# Shaping a minibinder against a clostridial L,D-transpeptidase

The target is an L,D-transpeptidase family protein from Clostridia.

Target sequence: MMRGGMSITINLTQRRLYLYQGERLYNSYPIAIGKPSNPSPVGKWTIVNKVILDGKQVYGTRWLGLSKPNYGIHGTNNPSSIGKAVSLGCIRMYNHDIEAIFPVVTIGTEVEIISGAHGSGYPLPPYNPTTTPASNTNQGGGRTYTVQKGNTLWAIAKKLGISLQDLIKANPGINPDILYPGQVINLP

Starting binder: MSREKALKKFRELEKEMDKLLEEAEKVVKKGKSPDKDKKYQKLLKRFLKIQAKFMEFFDENEDKLSESELKALKREAQVLFADFMQIMRGQ

Predicted complex (target, then binder):
């Protein structure tokens, strides 16, 4: 079992990933980060899954999934992007770099993403979909559906025989990452 | 012509994602077993390949669709991706 004192710090200003063993810097690597319109998620995360890929698609040869849903540290099929703020939020590495860290990065490895100057960056608040109940305003007095445990928008649309696209349109402020039991959504 | 081809390609990716979501529900519903981790990894690998195709789609077609169309399609893809992760977390 390869649980250790390995941790990752990603500095978005420097566009570098730092791999630590305890407090000792083991190595650092250049990275691509999210573009300004789709920033990489500042905060404290953990690695929750690891996948070896064939290298042919945009994720390159390795994927390390973050506890922030749909974000990860991955390789690339476009190495010229490394060092740039060009992604939709994920962290890109050269394939050979992520291949080097992949064996020593385990499920549960801590990953901190910072955006400020060294030692003084402001932490962003945790992701809180504080607007989910309030942002789901009934706009037309139409029918509604009360979310039940385990529901997804996809499954609700399928169950009710409505288009997912129309369901999304009826709920423009909804946060798809977290759908709470008891939440009221509009039906098209 | 290229707008209509782009929209058709998006619907094809959506169908691939629908099949994955259906399979994910079946795998999660069957509960715990020694091979659940293998099935989970297989589903996750399929998901990443489909997600990569969506990302390539948006990169390749941003000039063929209006800004509002792209926003709507990206929103739908975001929902599909979030729903997959929700299903996998419901294990």
């Amino acid at each position: 079992m390869m649980r250790g004192g390995m941790s990752i710090t990603i500095n978005l200003t420097q566009r570098r990933l730092y791999l630590y063993q305890g407090e000792r810097l083991y190595n650092s690597y250049p990275i691509a980060i999210g573009k300004p319109s789709n920033p990489s998620p500042v905060g404290k995360w953990t690695i929750v899954n690891k996948v070896i890929l064939d290298g042919k698609q945009v994720y390159g040869t390795r994927w390390l999934g973050l506890s922030k849903p749909n974000y990860g540290i991955h390789g690339t099929n476009n190495p010229s992007s490394i060092g740039k703020a060009v992604s939709l939020g994920c962290i890109r590495m050269y394939n050979h770099d992520i291949e080097a860290i992949f064996p020593v990065v385990t499920i549960g490895t801590e990953v901190e993403i910072i955006s400020g100057a060294h030692g003084s960056g402001y932490p962003l608040p945790p992701y809180n979909p504080t607007t989910t109940p309030a942002s789901n305003t009934n706009q037309g007095g139409g029918r509604t559906y009360t979310v039940q445990k385990g529901n997804t928008l996809w499954a609700i649309a399928k169950k009710l025989g409505i288009s997912l696209q129309d369901l999304i349109k009826a709920n423009p402020g909804i946060n798809p990452d977290i759908l709470y039991p008891g939440q009221v959504i509009n039906l098209p | 012509m290229s707008r209509e081809k782009a929209l058709k390609k998006f619907r094809e990716l959506e169908k691939e994602m629908d099949k994955l979501l259906e399979e994910a529900e079946k795998v999660v519903k069957k509960g715990k077993s020694p091979d659940k981790d293998k099935k989970y990894q297989k589903l996750l690998k399929r998901f990443l390949k489909i997600q990569a195709k969506f990302m390539e789609f948006f990169d390749e077609n941003e000039d063929k669709l209006s800004e509002s169309e792209l926003k709507a399609l990206k929103r739908e893809a975001q929902v599909l991706f979030a729903d997959f992760m929700q299903i996998m977390r419901g294990q």

All structures and effects on binding described here are computed predictions, not measurements.

## Helices 2 and 3

Trial 1 makes A52S/E76V/D83S. In helix 2, Ala52 touches target Gln57. In helix 3, Glu76 meets target Ile168, and Asp83 hydrogen-bonds to the backbone of target Leu153 and Trp154. With these mutations, the complex is predicted to be about as stable as before. Ser83 loses those bonds, while Ser52 meets target Tyr59 and Val76 adds target Gln165, so gains may offset losses.

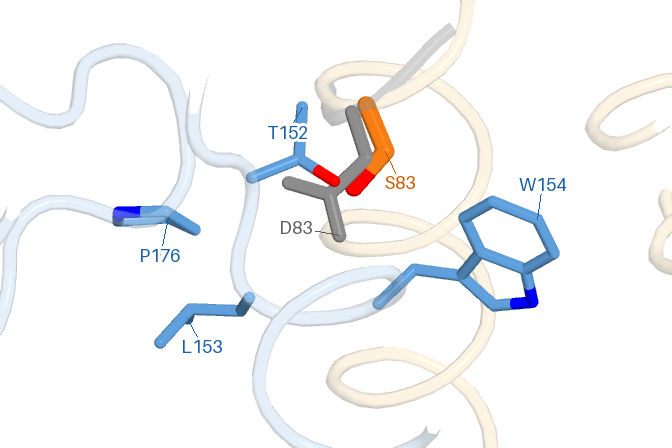
D83S beside target Thr152, Leu153 and Trp154, with the old side chain gray, the new one orange and target residues blue. The close-ups each come from a single predicted structure, whose polar contacts are dashed; some don't hold up in repeat predictions, and the text doesn't count them.

Trial 2 makes K45V/V79M. Lys45 touches target Val51 and bonds to the Ile52 backbone, while Val79 nestles among target Leu153, Leu164, Ile168 and Pro176. The variant's predicted affinity stays level with the baseline, the best design so far. Val45 only grazes the target and Met79 finds no lasting contact, a tolerance the contacts do not explain.

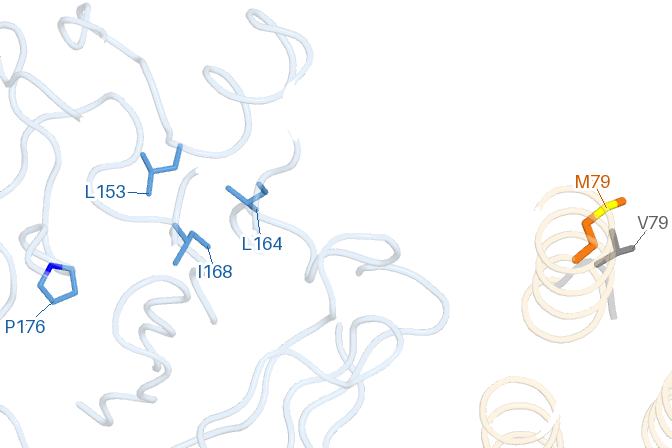
V79M with target Leu153, Leu164, Ile168 and Pro176.

Trial 3 makes L44H/L48P/D83K. Leu44 and Leu48 cover a target strand around Val51, with Leu48 also reaching Tyr59 and Trp63; Asp83 holds the backbone at target Trp154. Predicted binding drops sharply, and the binder cannot be placed reliably. Proline may disrupt helix 2, histidine is a polar replacement for leucine, and lysine cannot accept backbone hydrogen bonds. Any could be responsible.

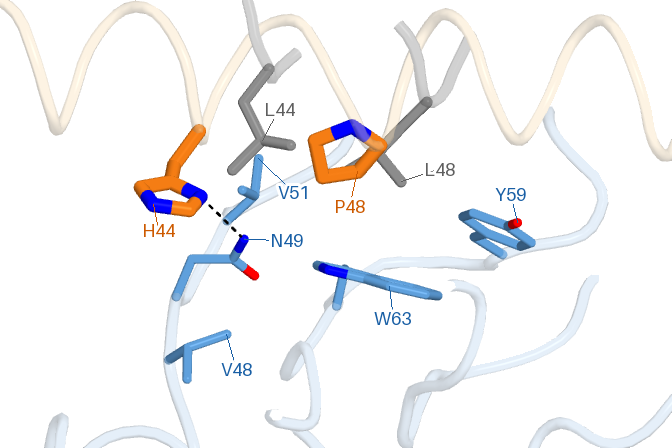
L48P and L44H near target Asn49, Val51, Tyr59 and Trp63.

Trial 4 makes R75K/V79A/D83S in helix 3. Arg75 bonds to the backbone of target Ile174, Val79 fills its hydrophobic patch, and Asp83 sits against target Thr152 and Trp154. The complex is expected to remain about as stable. Ala79 reaches only target Leu164, but Lys75 lies along target Ile168, Ile174 and Pro176, perhaps compensating. Ser83 keeps a bond to the Trp154 backbone.

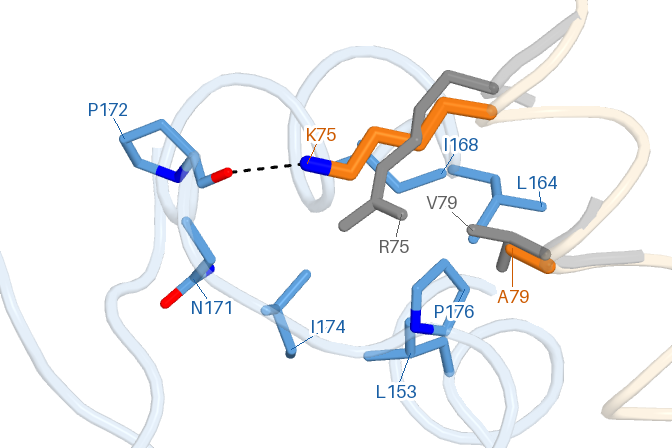
R75K and V79A with target Leu164, Ile168, Ile174 and Pro176.

## The target's loops around Asn70 and Pro176

Trial 5 makes Q51M/Q78R. Gln51, in helix 2, hydrogen-bonds to target Tyr59, whereas Gln78, in helix 3, has no persistent partner. The variant's predicted affinity rises, and it becomes the baseline. Met51 rests against target Trp63 and Asn70. Arg78 lies on target Pro176 and forms a salt bridge with Asp177, despite the target's positive Lys68 nearby. Both the nonpolar contact and the charge pair could contribute.

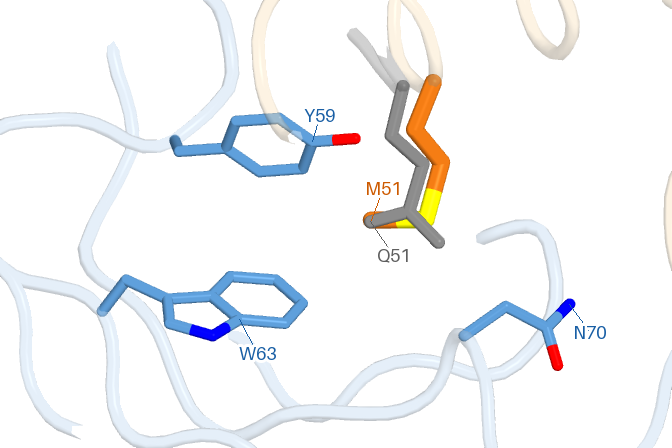
Q51M among target Tyr59, Trp63 and Asn70.

Trial 6 makes L48M/R75M. Leu48 contacts target Val51, Leu53, Tyr59 and Trp63. Arg75 now lies along target Ile168 and Ile174 and bonds to the backbone of Pro172 and Ile174. Modelled binding drops. Met48 loses Val51, and Met75 touches only Pro176, without hydrogen bonds. A poorer fit at either site could account for this.

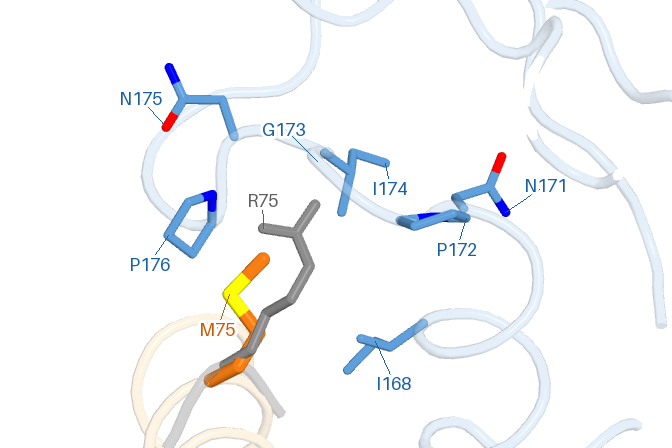
R75M beside target Ile168, Pro172, Ile174 and Pro176.

Trial 7 makes R75D/L80F, replacing the arginine that holds the target's Pro172 loop and a leucine that touches target Leu164. The complex is predicted to be as stable as the baseline. Asp75 scarcely reaches the target, but Phe80 spans target Leu164 and Trp154, and binder Phe81 and Met85 gain target Pro69. This added packing may cover the loss; Arg75 appears not to be indispensable.

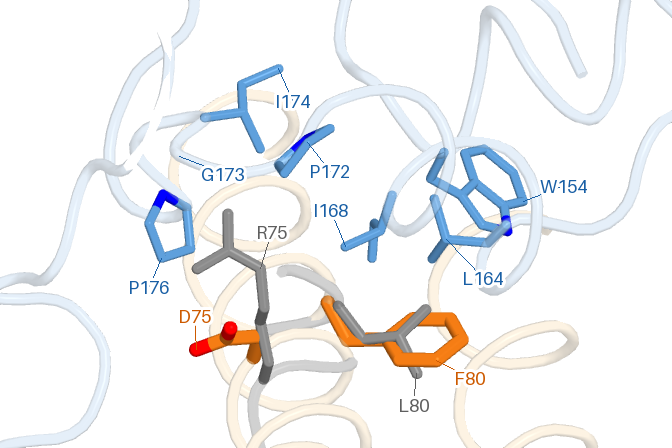
R75D and L80F with target Trp154, Leu164, Ile168 and Pro176.

Trial 8 makes R11N/K49G/R75K. Arg11, in helix 1, hydrogen-bonds to target Gln165; Lys49, in helix 2, touches target Gln57; and Arg75 holds the Pro172 loop. Predicted affinity sinks below the baseline. Asn11 loses its partner, Gly49 only brushes Gln57, and Lys75 keeps Ile168 and Pro172 but releases Ile174. Since trial 4 tolerated Lys75, the other mutations are likelier causes, particularly as glycine tends to destabilize helices.

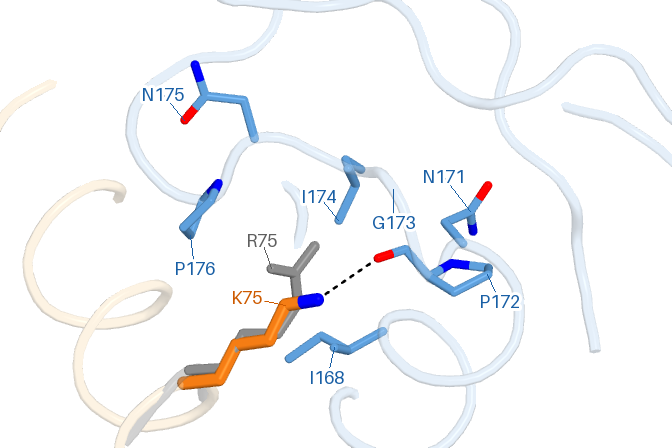
R75K beside target Ile168, Pro172 and Ile174.

Trial 9 makes K45Q/R78Q/L80F. Lys45 touches target Val51, Arg78 pairs with target Asp177, and Leu80 meets target Leu164. The complex is expected to be less stable. Gln45 keeps Val51 and adds a bond to the target's Ile52 backbone, and Phe80 again reaches Trp154, but Gln78 makes only glancing contact. The lost salt bridge is the likeliest cause, consistent with trial 5, although neither trial isolates it.

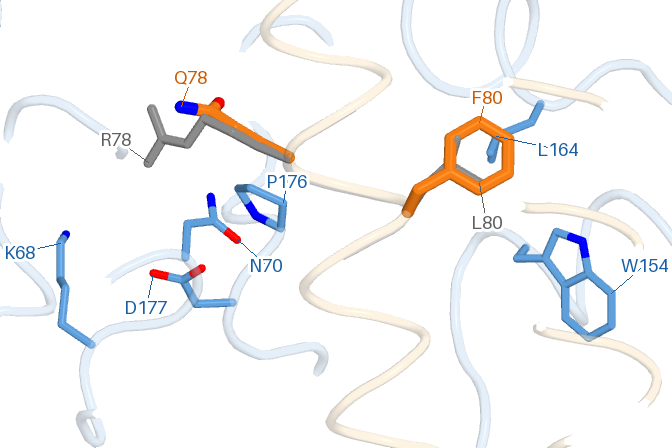
R78Q and L80F with target Trp154, Leu164, Pro176 and Asp177.

Trial 10 makes R75A/A82M. Arg75 grips the target's Pro172 loop, and Ala82, further along helix 3, touches target Pro69 and Asp177. The variant's computed affinity falls below the baseline. Ala75 hardly reaches Ile168, and Met82 finds no new partners. Binder Arg78 also loses target Pro176, and Phe81 loses target Asn70. Unlike in trial 7, no new packing appears to offset the loss at position 75.

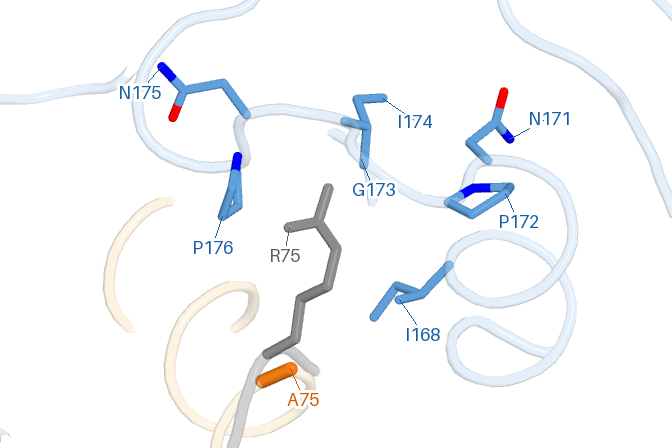
R75A beside target Ile168, Pro172 and Ile174.

## The target's Trp154 and the helix bearing Gln165

Trial 11 makes E22D/L44V/F81I, a mutation in each helix. Glu22 touches target Trp154, Leu44 covers target Asn49 and Val51, and Phe81 meets target Asn70. Predicted binding drops steeply, leaving no trustworthy model of the complex. These seemingly conservative mutations all shorten side chains, and valine and isoleucine branch close to the backbone, which may disturb helical packing. Trial 3 also replaced Leu44, making that position a suspect.

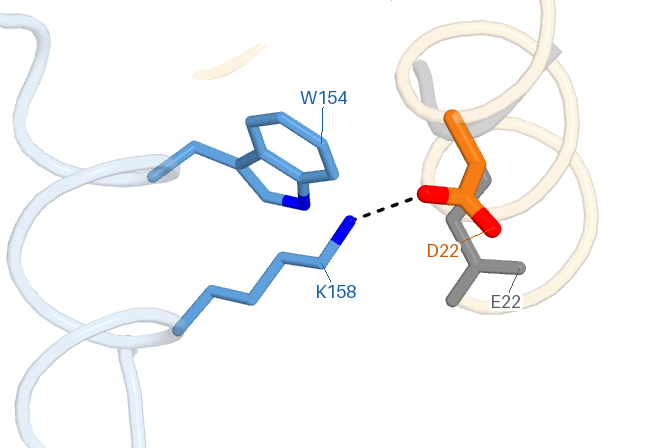
E22D near target Trp154 and Lys158.

Trial 12 makes R75K/E76V/M85L in helix 3. Arg75 holds the target's Pro172 loop, Glu76 touches target Ile168, and Met85 skims target Val48 and Asn49. Predicted stability is essentially unchanged. Lys75 retains much of the loop contact, Val76 adds target Gln165, and Leu85 meets target Pro69. These exchanges seem too modest to matter, so the design from trial 5 remains the baseline.

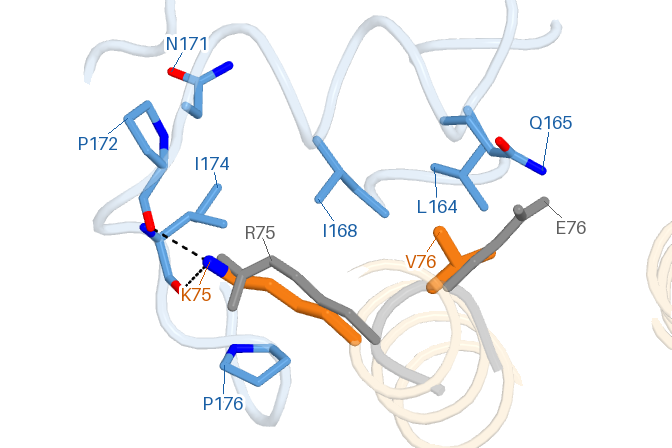
R75K and E76V with target Gln165, Ile168, Pro172 and Ile174.

Trial 13 makes L21M/A72I/E76V. Leu21, in helix 1, rests on target Trp154. In helix 3, Ala72 has no regular contact and Glu76 touches target Ile168. The variant's predicted affinity rises above the baseline, and all three mutations carry forward. Met21 keeps Trp154, Val76 meets Gln165 and Ile168, and Ile72 reaches Gln165 and Lys169 on the same target helix. Because Val76 brought no gain in trials 1 and 12, the extra surface covered by Ile72 is a plausible contributor, though Met21 may also help.

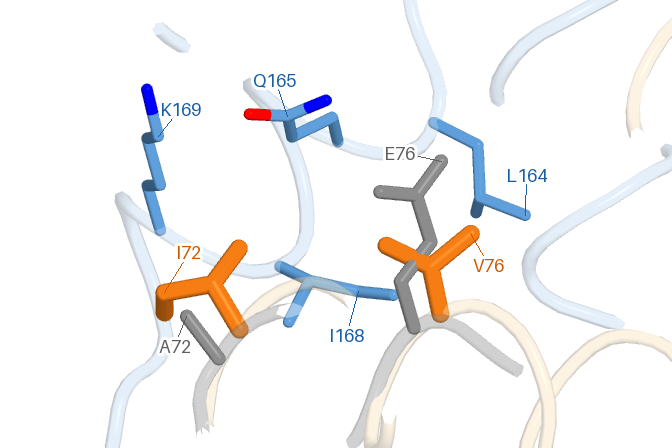
E76V and A72I against target Gln165, Ile168 and Lys169.

Trial 14 makes E22A/V76S/L80F. Glu22 touches target Trp154 and forms a salt bridge with Lys158. Val76 meets target Gln165 and Ile168, and Leu80 now contacts both Trp154 and Leu164. Modelled binding rises, giving a new baseline. Ala22 and Ser76 make only faint contact, Phe80 keeps the leucine's partners, and binder Glu14 gains target Gln165. The smaller residues may let the phenylalanine settle more snugly, since it brought no net gain in trials 7 and 9, but the contacts leave the cause unclear.

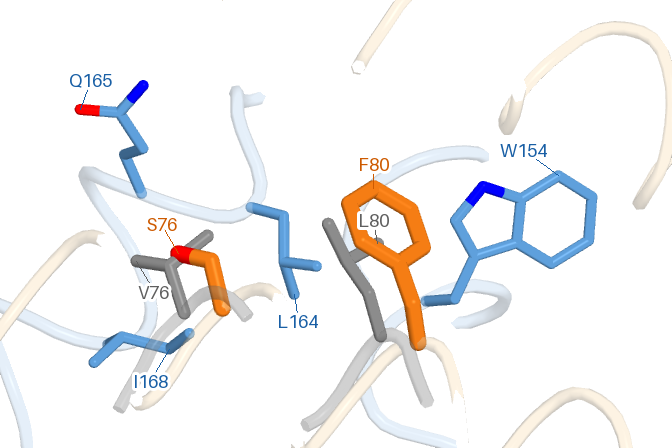
V76S and L80F with target Trp154, Leu164, Gln165 and Ile168.

Trial 15 makes A22E/K39V/M55Q. Ala22 grazes target Trp154; in helix 2, Lys39 has no stable target contact and Met55 touches target Val58. The complex is predicted to be as stable as the baseline, which is retained. Glu22 restores the salt bridge with target Lys158, Val39 stays uninvolved, and Gln55 keeps Val58. That charge pair therefore seems to add little.

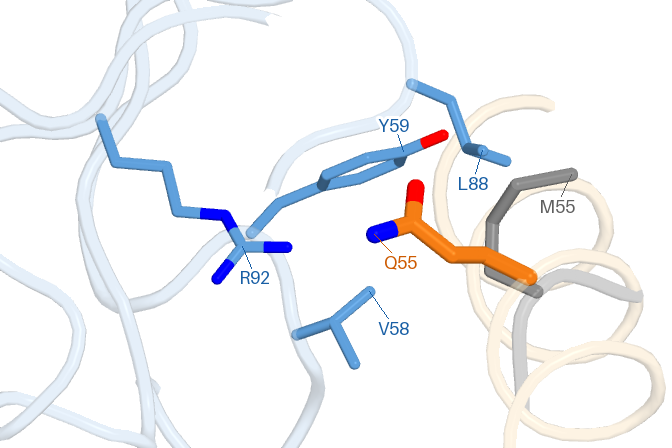
M55Q near target Val58, Tyr59 and Leu88.

## The whole interface

The best design comes from trial 14. It carries L21M/E22A/Q51M/A72I/E76S/Q78R/L80F and is predicted to bind far better than the starting binder, with a confidently modelled interface.

Final binder: MSREKALKKFRELEKEMDKLMAEAEKVVKKGKSPDKDKKYQKLLKRFLKIMAKFMEFFDENEDKLSESELKILKRSARVFFADFMQIMRGQ

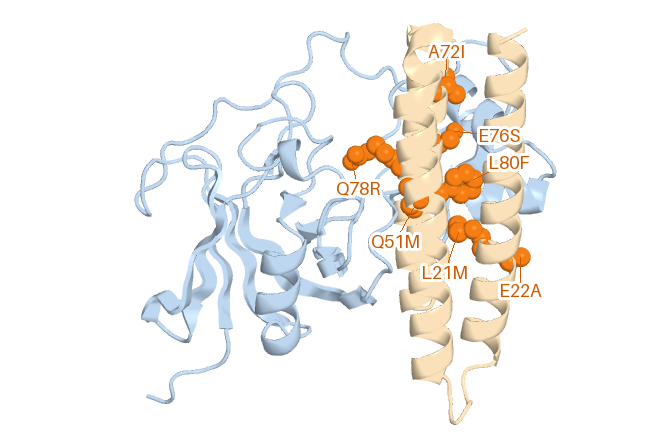
The final complex, with the target pale blue, the binder pale orange and side chains that differ from the start as orange spheres.

The predictions favor nonpolar cover on both sides of the site. On one side, binder Leu44, Leu48, Met51 and Phe81 meet the target surface formed by Val51, Tyr59, Trp63 and Pro69. On the other, binder Met21, Phe80 and Ile87 surround target Trp154, while Val79 and Ile72 follow the target helix from Leu164 to Lys169.

Among polar contacts, they favor a positive side chain at binder position 78 to pair with target Asp177. Arginine or lysine at 75 suits the target's loop backbone, and Asp83 accepts bonds from the backbone at Trp154, although positions 75, 79 and 83 all tolerate some substitutions. Small residues suffice at 22 and 76.

The predictions argue against proline or glycine within helix 2, replacing Leu44, removing Arg78, and stripping the contacts at 75 without compensation. Each of these lessons is an inference from mutations tested in combination.